User: The target is an AMP-dependent ligase C-terminal domain-containing protein from Alphaproteobacteria, possibly just one domain of it.

Target: MPEYDIEIRDEDGAVLNEREIGRIYVRGASVMTEYFGDPDTTAAVLSESGWLDTGDMGYMGEGALYVIGRAKDMIIINGRNHWPQDIEWAVEQLAGVRSGDVAALSLPGPDHLEIATVLVQCRLRESHERQAFVEQIKKQILSVTGVQCRIELVQPRSLPRTSSGKLSRSKARQQFLAGSLIALAY

Starting 70-residue minibinder: SRLPSLVFYRFLVDPERGELYLAKFSYNPRRREFSAELLFAPEGTPISEEVRRALDEAFEEFKRFVERLR

Modelled complex:
């Protein structure tokens, strides 16, 4: 593989050791520039570009890079870090839940404090069915991840997506804060 | 299982324009899915054939690397 520099950094900017989780920074190396045919010019640009903050959190293990998630998406529950992908995966194992139906994120609660919240697109119309579904979701999250989250049911196709069709947690947060993401009663 | 994604980053420079690209190639072991995205690319400029071809080749190289680990 082409060489490029990777640093995993802590909150103070110090470089972390192998298997320590931190913010991923990259700096270009010029292997692909050899394929573009002007290595001297391209190498100078890459070597002078400086470090780029990827916005990802992860670690190095045995020469490979493992990404846990985006730094801004991390959820803190009872003082511990939790990744939305793990919570979302747990819910997606339930019957009738598809990839793209679930977004886990921090959202403000009634007292304005951030609460770990799971937004789930729901096609059930009866209140008692929605209540049962919410309890099933809570049990599944607890069983798989060990944590409790606030559950909010939302209308089908109401969660925002990128152009590639993946859920956008940042847009979902924006919609919730703006009041344009409507929770279903149950 | 709760496995993180395996990720490679790739820097590319368009030799005609001197413009920098950063690609992120990912493999999600839970979903057994590969993905590619650009984390950094020049705004408003279409990707040249040369850069697109280099990105495709790098993504296939990444896929082969991951397949050797599986």
């Amino acid at each position: 593989m082409p060489e490029y520099d990777i640093e995993i950094r802590d909150e103070d900017g110090a470089v972390l050791n192998e298997r320590e989780i931190g913010r991923i920074y990259v700096r270009g190396a010029s292997v692909m520039t050899e394929y573009f045919g002007d290595p001297d010019t391209t190498a100078a640009v890459l070597s002078e570009s400086g470090w780029l903050d990827t916005g990802d959190m992860g670690y190095m293990g045995e020469g490979a890079l493992y990404v846990i998630g985006r730094a801004k998406d991390m959820i803190i529950i009872n003082g511990r870090n939790h990744w939305p992908q793990d919570i979302e995966w747990a819910v997606e194992q339930l019957a009738g839940v598809r990839s793209g139906d679930v977004a886990a994120l921090s959202l403000p609660g009634p007292d304005h404090l951030e609460i770990a919240t799971v937004l789930v697109q729901c096609r059930l119309r009866e209140s008692h069915e929605r209540q049962a579904f919410v309890e099933q979701i809570k049990k599944q999250i607890l069983s798989v991840t060990g944590v409790q989250c606030r559950i909010e049911l939302v209308q089908p196709r109401s969660l925002p997506r990128t152009s590639s069709g993946k859920l956008s947690r940042s847009k979902a947060r924006q919609q919730f804060l703006a009041g344009s993401l409507i929770a279903l009663a149950y | 299982s709760r496995l993180p994604s395996l990720v490679f980053y790739r820097f590319l420079v368009d030799p005609e324009r001197g413009e920098l690209y950063l690609a992120k190639f990912s493999y999600n072991p839970r979903r057994r899915e590969f993905s590619a995205e650009l984390l950094f690319a020049p705004e408003g400029t279409p990707i040249s054939e040369e850069v697109r071809r280099a990105l495709d080749e790098a993504f296939e190289e990444f896929k082969r690397f991951v397949e050797r680990l599986r």

Where is the site?

Expert: The binder's first strand pairs with the target's strand at Leu65 and Val67, and its loops reach a target helix bearing Asp86, Trp89 and Glu92. All structures and binding outcomes here are computed, not measured.

User: Take binder mutations Leu20 to Arg and Lys24 to Arg.

Expert: Leu20 grazes target Ser49, while Lys24 forms a salt bridge with target Asp56, near Arg70. The modelled interaction gets weaker, and no reliable pose emerges to show why. The starting design remains the parent, the one each new design builds on and is compared with.

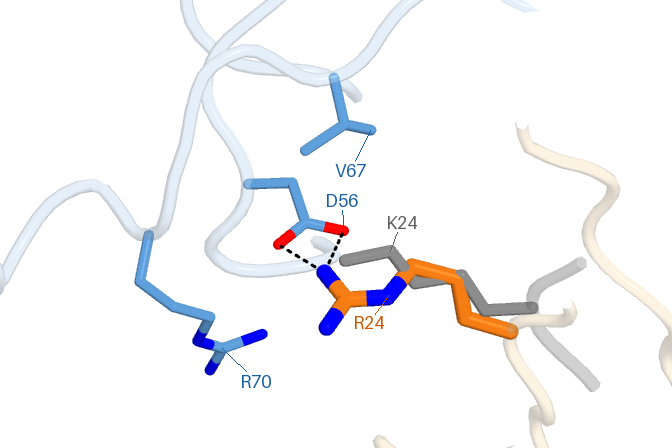
Lys24 to Arg near target Asp56, Val67 and Arg70, with the old side chain gray, the new orange and target residues blue. The close-ups each come from a single predicted structure, whose polar contacts are dashed; only those that persist from model to model count as bonds in the text.

User: What about Ser35 to Asp with Leu39 to Ile?

Expert: The originals only brush target Lys166 and Thr54, respectively. This design is predicted to bind more tightly and becomes the parent. Both new residues pack against those partners, so charge attraction, better shape fit or both may help.

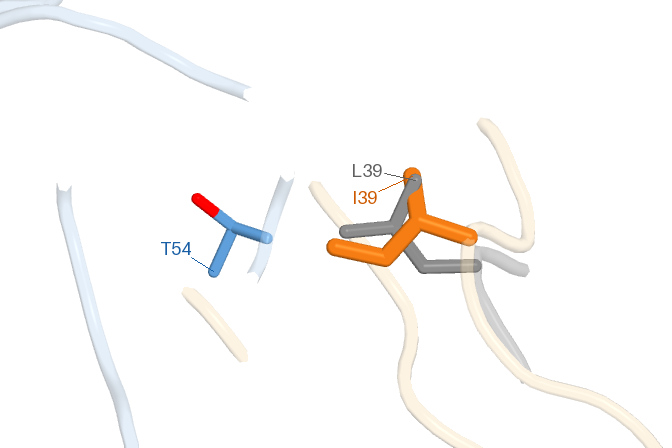
Leu39 to Ile beside target Thr54.

User: Arg2 to Lys and Phe11 to Leu?

Expert: Arg2 pairs with target Asp86, and Phe11 covers target Tyr4, Val26 to Gly28, Met32 and Leu52. Predicted binding weakens, so the parent stays. Lys2 finds no steady partner and Leu11 barely reaches the patch, which probably suits a broad ring.

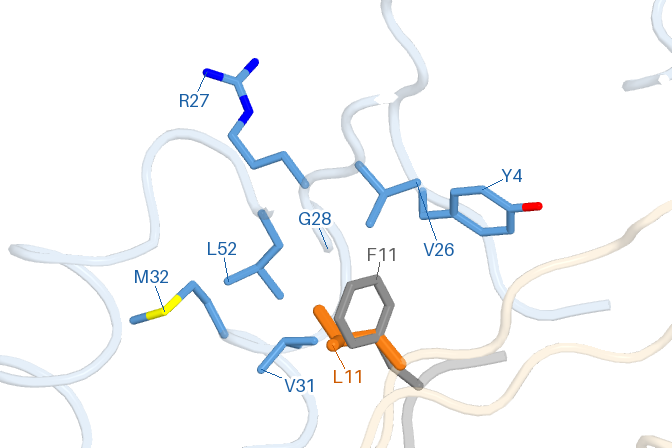
Phe11 to Leu near target Tyr4, Val26, Met32 and Leu52.

User: Val7 to His?

Expert: Val7 hydrogen-bonds to target Leu65, backbone to backbone, and packs against Leu65 and Val67. The modelled interaction gets far weaker, and the mutation is dropped. The pose is uncertain, but a bulky polar ring plausibly fits this hydrophobic spot poorly.

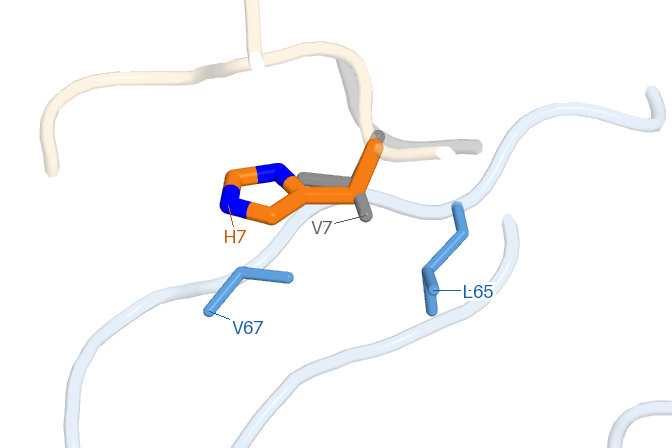
Val7 to His beside target Leu65 and Val67.

User: Arg2 to Pro with Val7 to Ala?

Expert: These replace the salt bridge to target Asp86 and the valine against target Leu65 and Val67. The modelled interaction strengthens, making this the parent. Pro2 rests on target Ile68 and Trp83, while Ala7 keeps the backbone bond and the Val67 contact. New nonpolar packing or a roomier strand pairing could be responsible.

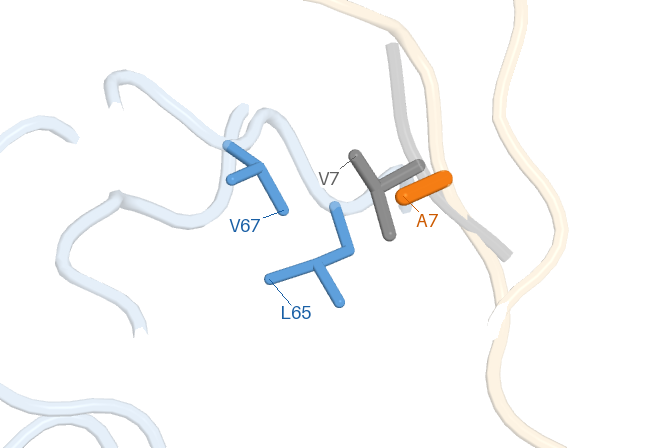
Val7 to Ala beside target Leu65 and Val67.

User: Leu20 to Val?

Expert: Leu20 now lies against target Val31 and Val45. Predicted binding is about the same, and the parent stands. Val20 keeps only Val31, suggesting the other contact adds little.

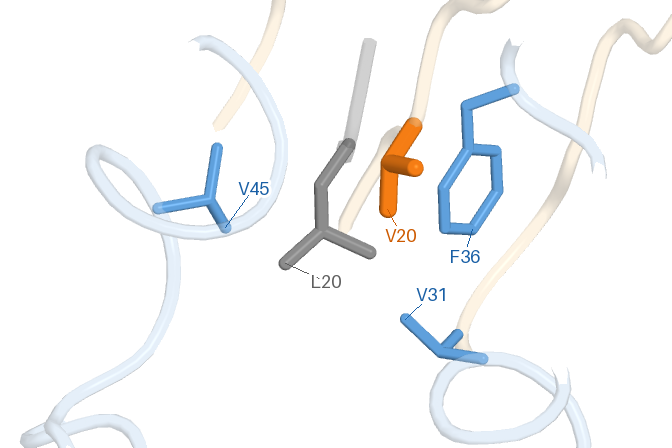
Leu20 to Val near target Val31, Phe36 and Val45.

User: Val13 to Tyr and Phe40 to Tyr?

Expert: Val13 touches target Val31 and Tyr35, while Phe40 has no consistent partner. The design is predicted to bind more weakly and is set aside. Tyr13 meets target Phe36 and Val45 instead, and Tyr40 skims target Leu52. Extra bulk or hydroxyls may suit these nonpolar surfaces poorly.

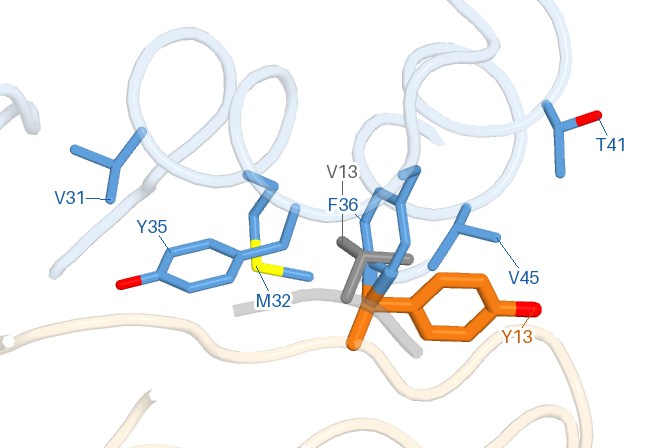
Val13 to Tyr near target Val31, Tyr35, Phe36 and Val45.

User: Lys in place of Leu55?

Expert: Leu55, in the binder's helix, makes no steady target contact. The modelled interaction gets stronger, and Lys55 is carried forward. It has no steady partner either, so contacts don't explain the gain.

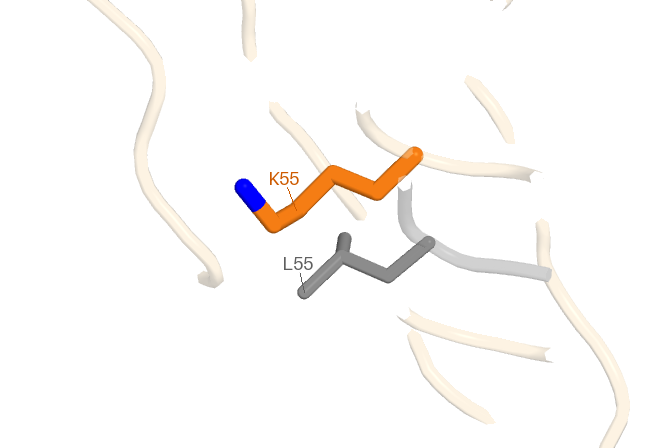
Leu55 to Lys, with no target residue close enough to draw.

User: Leu20 to Phe with Arg30 to Glu?

Expert: In this parent, Leu20 touches target Met32, and Arg30 pairs with target Asp86 while lying against Trp89. Binding is predicted to weaken, so neither is kept. Phe20 meets target Leu52, and Glu30 loses the salt bridge and barely reaches Trp89. Placing an acid near Asp86 is a plausible cost, though it isn't tested alone.

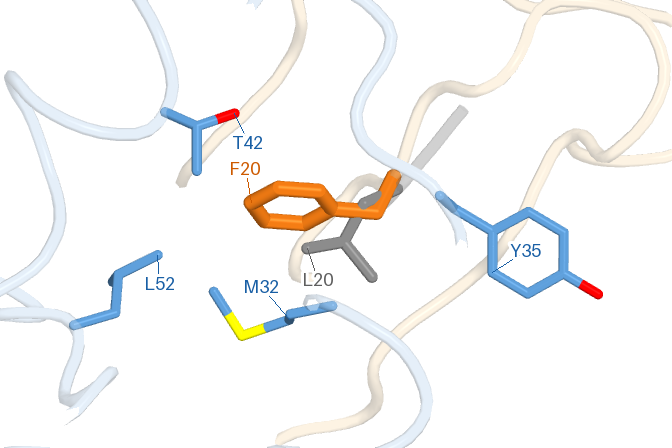
Leu20 to Phe near target Met32 and Leu52.

User: Asp35 to Gln and Pro42 to Trp?

Expert: Asp35 forms a salt bridge with target Lys166, and Pro42 has no stable contact. The modelled interaction gets weaker, leaving the parent in place. Trp42 reaches target Thr41, but neutral Gln35 only grazes Lys166, so the lost charge pair may outweigh the added packing.

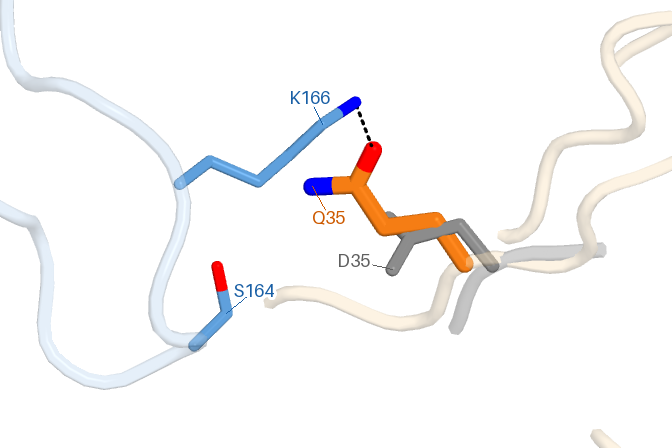
Asp35 to Gln near target Ser164 and Lys166.

User: Ala7 to Ser with Tyr9 to Phe?

Expert: Ala7 sits against target Val67. Tyr9 nestles among target Tyr4, Ile24, Val26, Thr54 and Leu65 and hydrogen-bonds to Asp56. This design is predicted to bind far more weakly and is discarded. Ser7 keeps alanine's contacts, while Phe9 loses Ile24 and the Asp56 bond. The missing hydroxyl is a likely cause, but polar serine in a nonpolar spot could contribute.

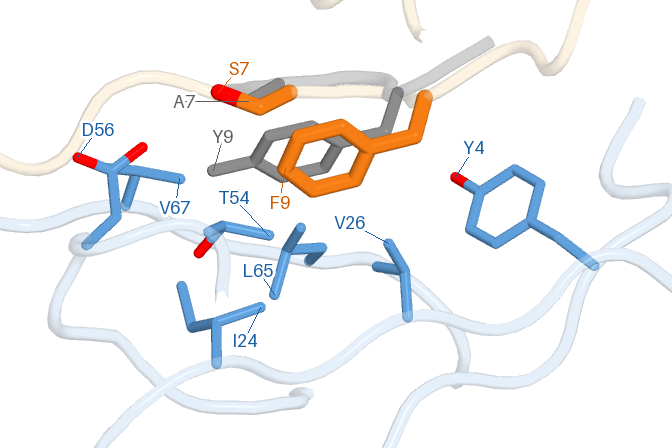
Tyr9 to Phe and Ala7 to Ser near target Ile24, Asp56, Leu65 and Val67.

User: Ser1 to Leu and Ser5 to Leu?

Expert: Ser1 brushes target Asp86, and Ser5 shares a backbone hydrogen bond with target Val67. Predicted binding is weaker, so the serines stay. The leucines keep both contacts. Binder Lys24 loses its packing on Val67, but other contacts appear, leaving the cause unclear.

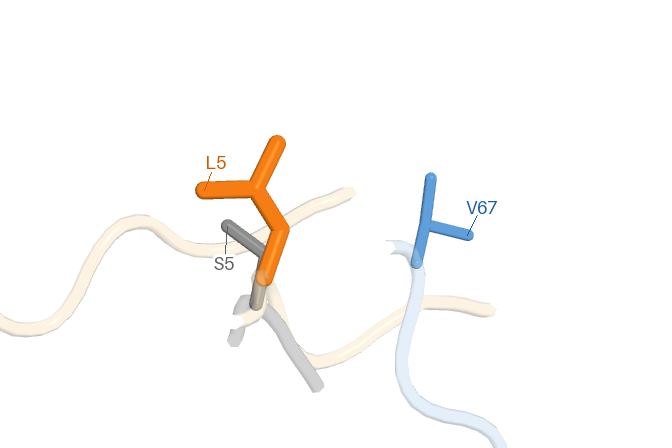
Ser5 to Leu beside target Val67.

User: Pro4 to Ala with Ser5 to His?

Expert: Pro4 rests on target Tyr59 and Tyr66, next to Ser5's bond with target Val67. The modelled interaction hardly changes, and the parent holds. Those contacts survive, perhaps explaining the tolerance, and binder Leu3 newly meets target Gln85 and Asp86.

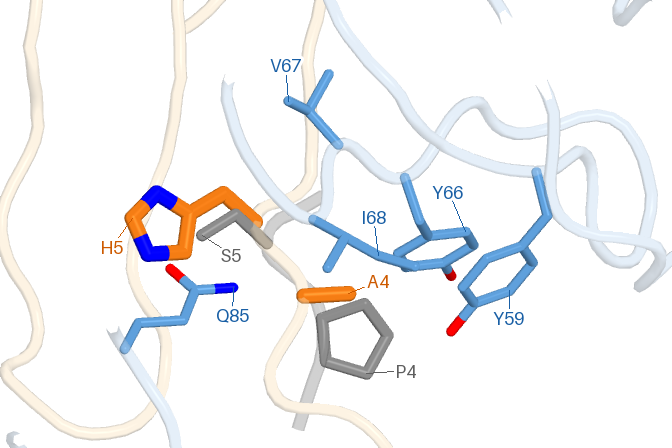
Pro4 to Ala and Ser5 to His near target Tyr59, Tyr66 and Val67.

User: Ser5 to Glu and Leu20 to Gly?

Expert: Ser5 pairs with target Val67, and Leu20 touches target Met32. Predicted binding stays roughly level, so neither is adopted. The pose shifts: Glu5 keeps the backbone bond, Gly20 makes one with target Phe36, and binder Tyr9 loses target Ile24. Gains and losses may cancel.

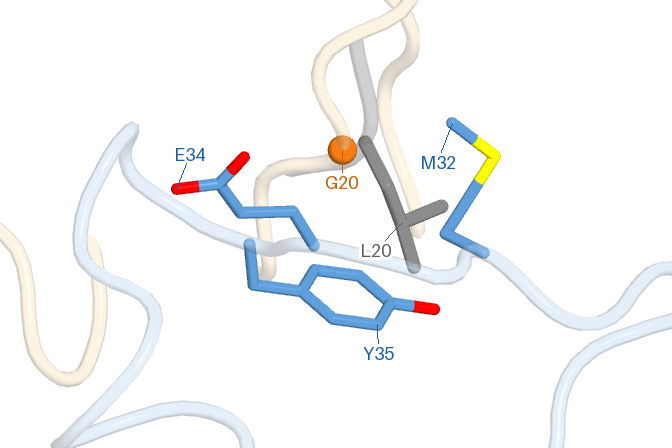
Leu20 to Gly near target Met32, Glu34 and Tyr35.

User: Ser5 to Met with Phe8 to Trp?

Expert: Ser5 has its bond to target Val67, and Phe8 only skims target Tyr4. The design is predicted to bind more tightly and becomes the parent. The new residues make the same contacts, but binder Lys24 and Asp35 now pack against target Asp56 and Lys166, so the benefit may be indirect.

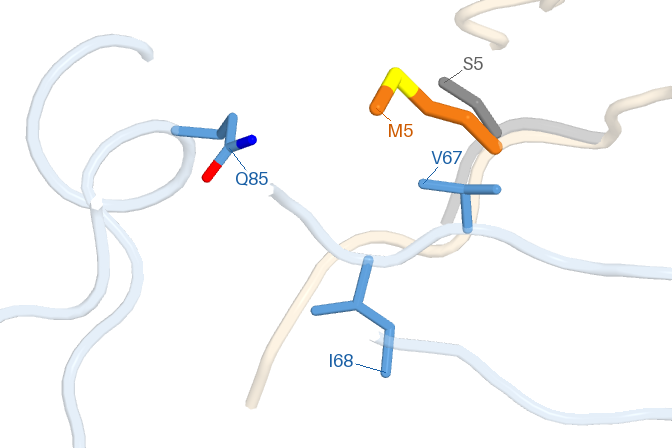
Ser5 to Met near target Val67, Ile68 and Gln85.

User: Leu6 to Tyr and Lys24 to Leu?

Expert: Leu6 lies against target Tyr66, while Lys24 packs on target Val67 and pairs with Asp56. The modelled interaction weakens, and the parent is retained. Tyr6 still meets Tyr66, but Leu24 barely reaches either partner and cannot form the salt bridge, a possible cost.

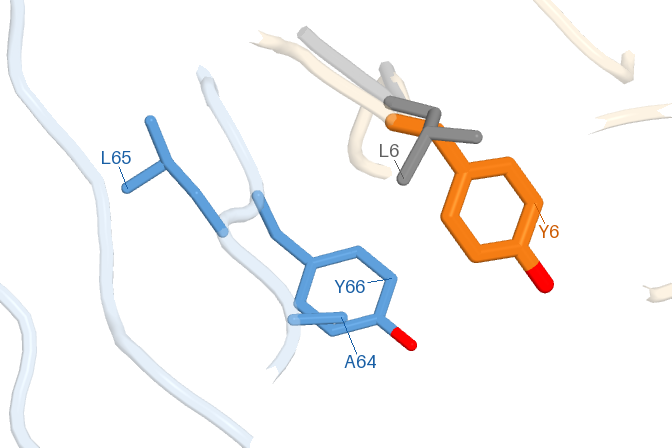
Leu6 to Tyr near target Ala64, Leu65 and Tyr66.

User: And Leu6 to Tyr alone?

Expert: Here only the leucine against target Tyr66 changes. Predicted binding is weaker again, so Leu6 stays. Tyr6 keeps that contact, leaving the loss unexplained, but it shows that the previous result can't simply be blamed on Leu24.

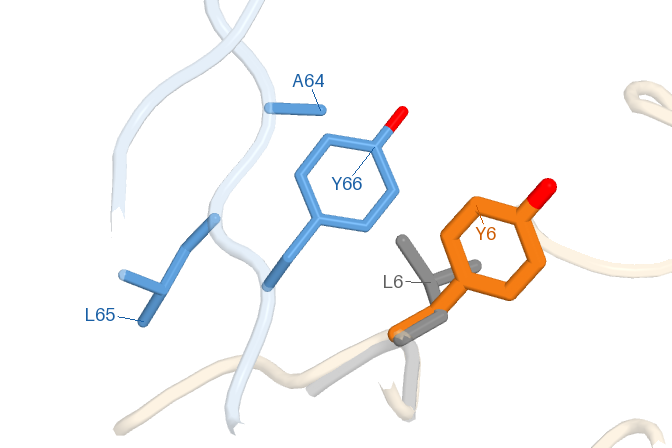
Leu6 to Tyr beside target Ala64, Leu65 and Tyr66.

User: Which design is best overall?

Expert: The one carrying Pro2, Met5, Ala7, Trp8, Asp35, Ile39 and Lys55. It is predicted to bind far more tightly than the start, with a confidently modelled interface.

Its sequence: SPLPMLAWYRFLVDPERGELYLAKFSYNPRRREFDAELIFAPEGTPISEEVRRAKDEAFEEFKRFVERLR

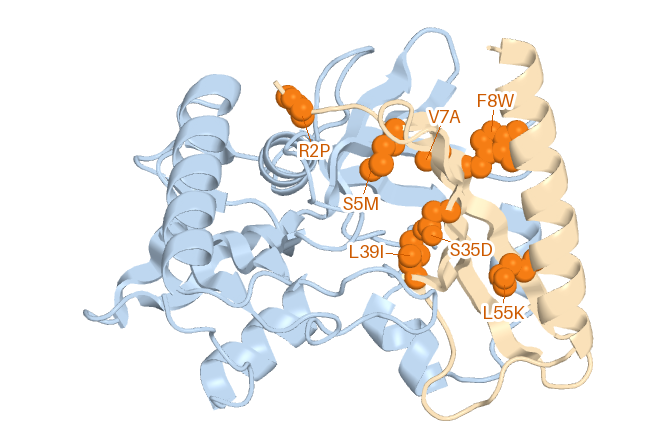
The final complex, with the target pale blue, the binder pale orange and side chains that differ from the start as orange spheres.

User: What does this target want from a binder?

Expert: The predictions favor a strand paired with target Leu65 and Val67 through binder positions 7 and 5. Along it, they favor leucine at 6, a small nonpolar residue at 7, tyrosine at 9 to reach target Asp56, and phenylalanine at 11 over target Val26 and Met32. Binder Pro2 and Ile39 add packing on target Trp83 and Thr54.

Around this core, the favored designs match charges: binder Lys24 with target Asp56, Arg30 with Asp86, Arg31 with Glu92, and Asp35 with Lys166. Much of this evidence comes from paired mutations, so individual contributions remain uncertain.

The predictions argue most directly against histidine at 7 and tyrosine at 6. They also disfavor designs that remove Tyr9's hydroxyl, shrink Phe11, or give up the charges at 24, 30 or 35.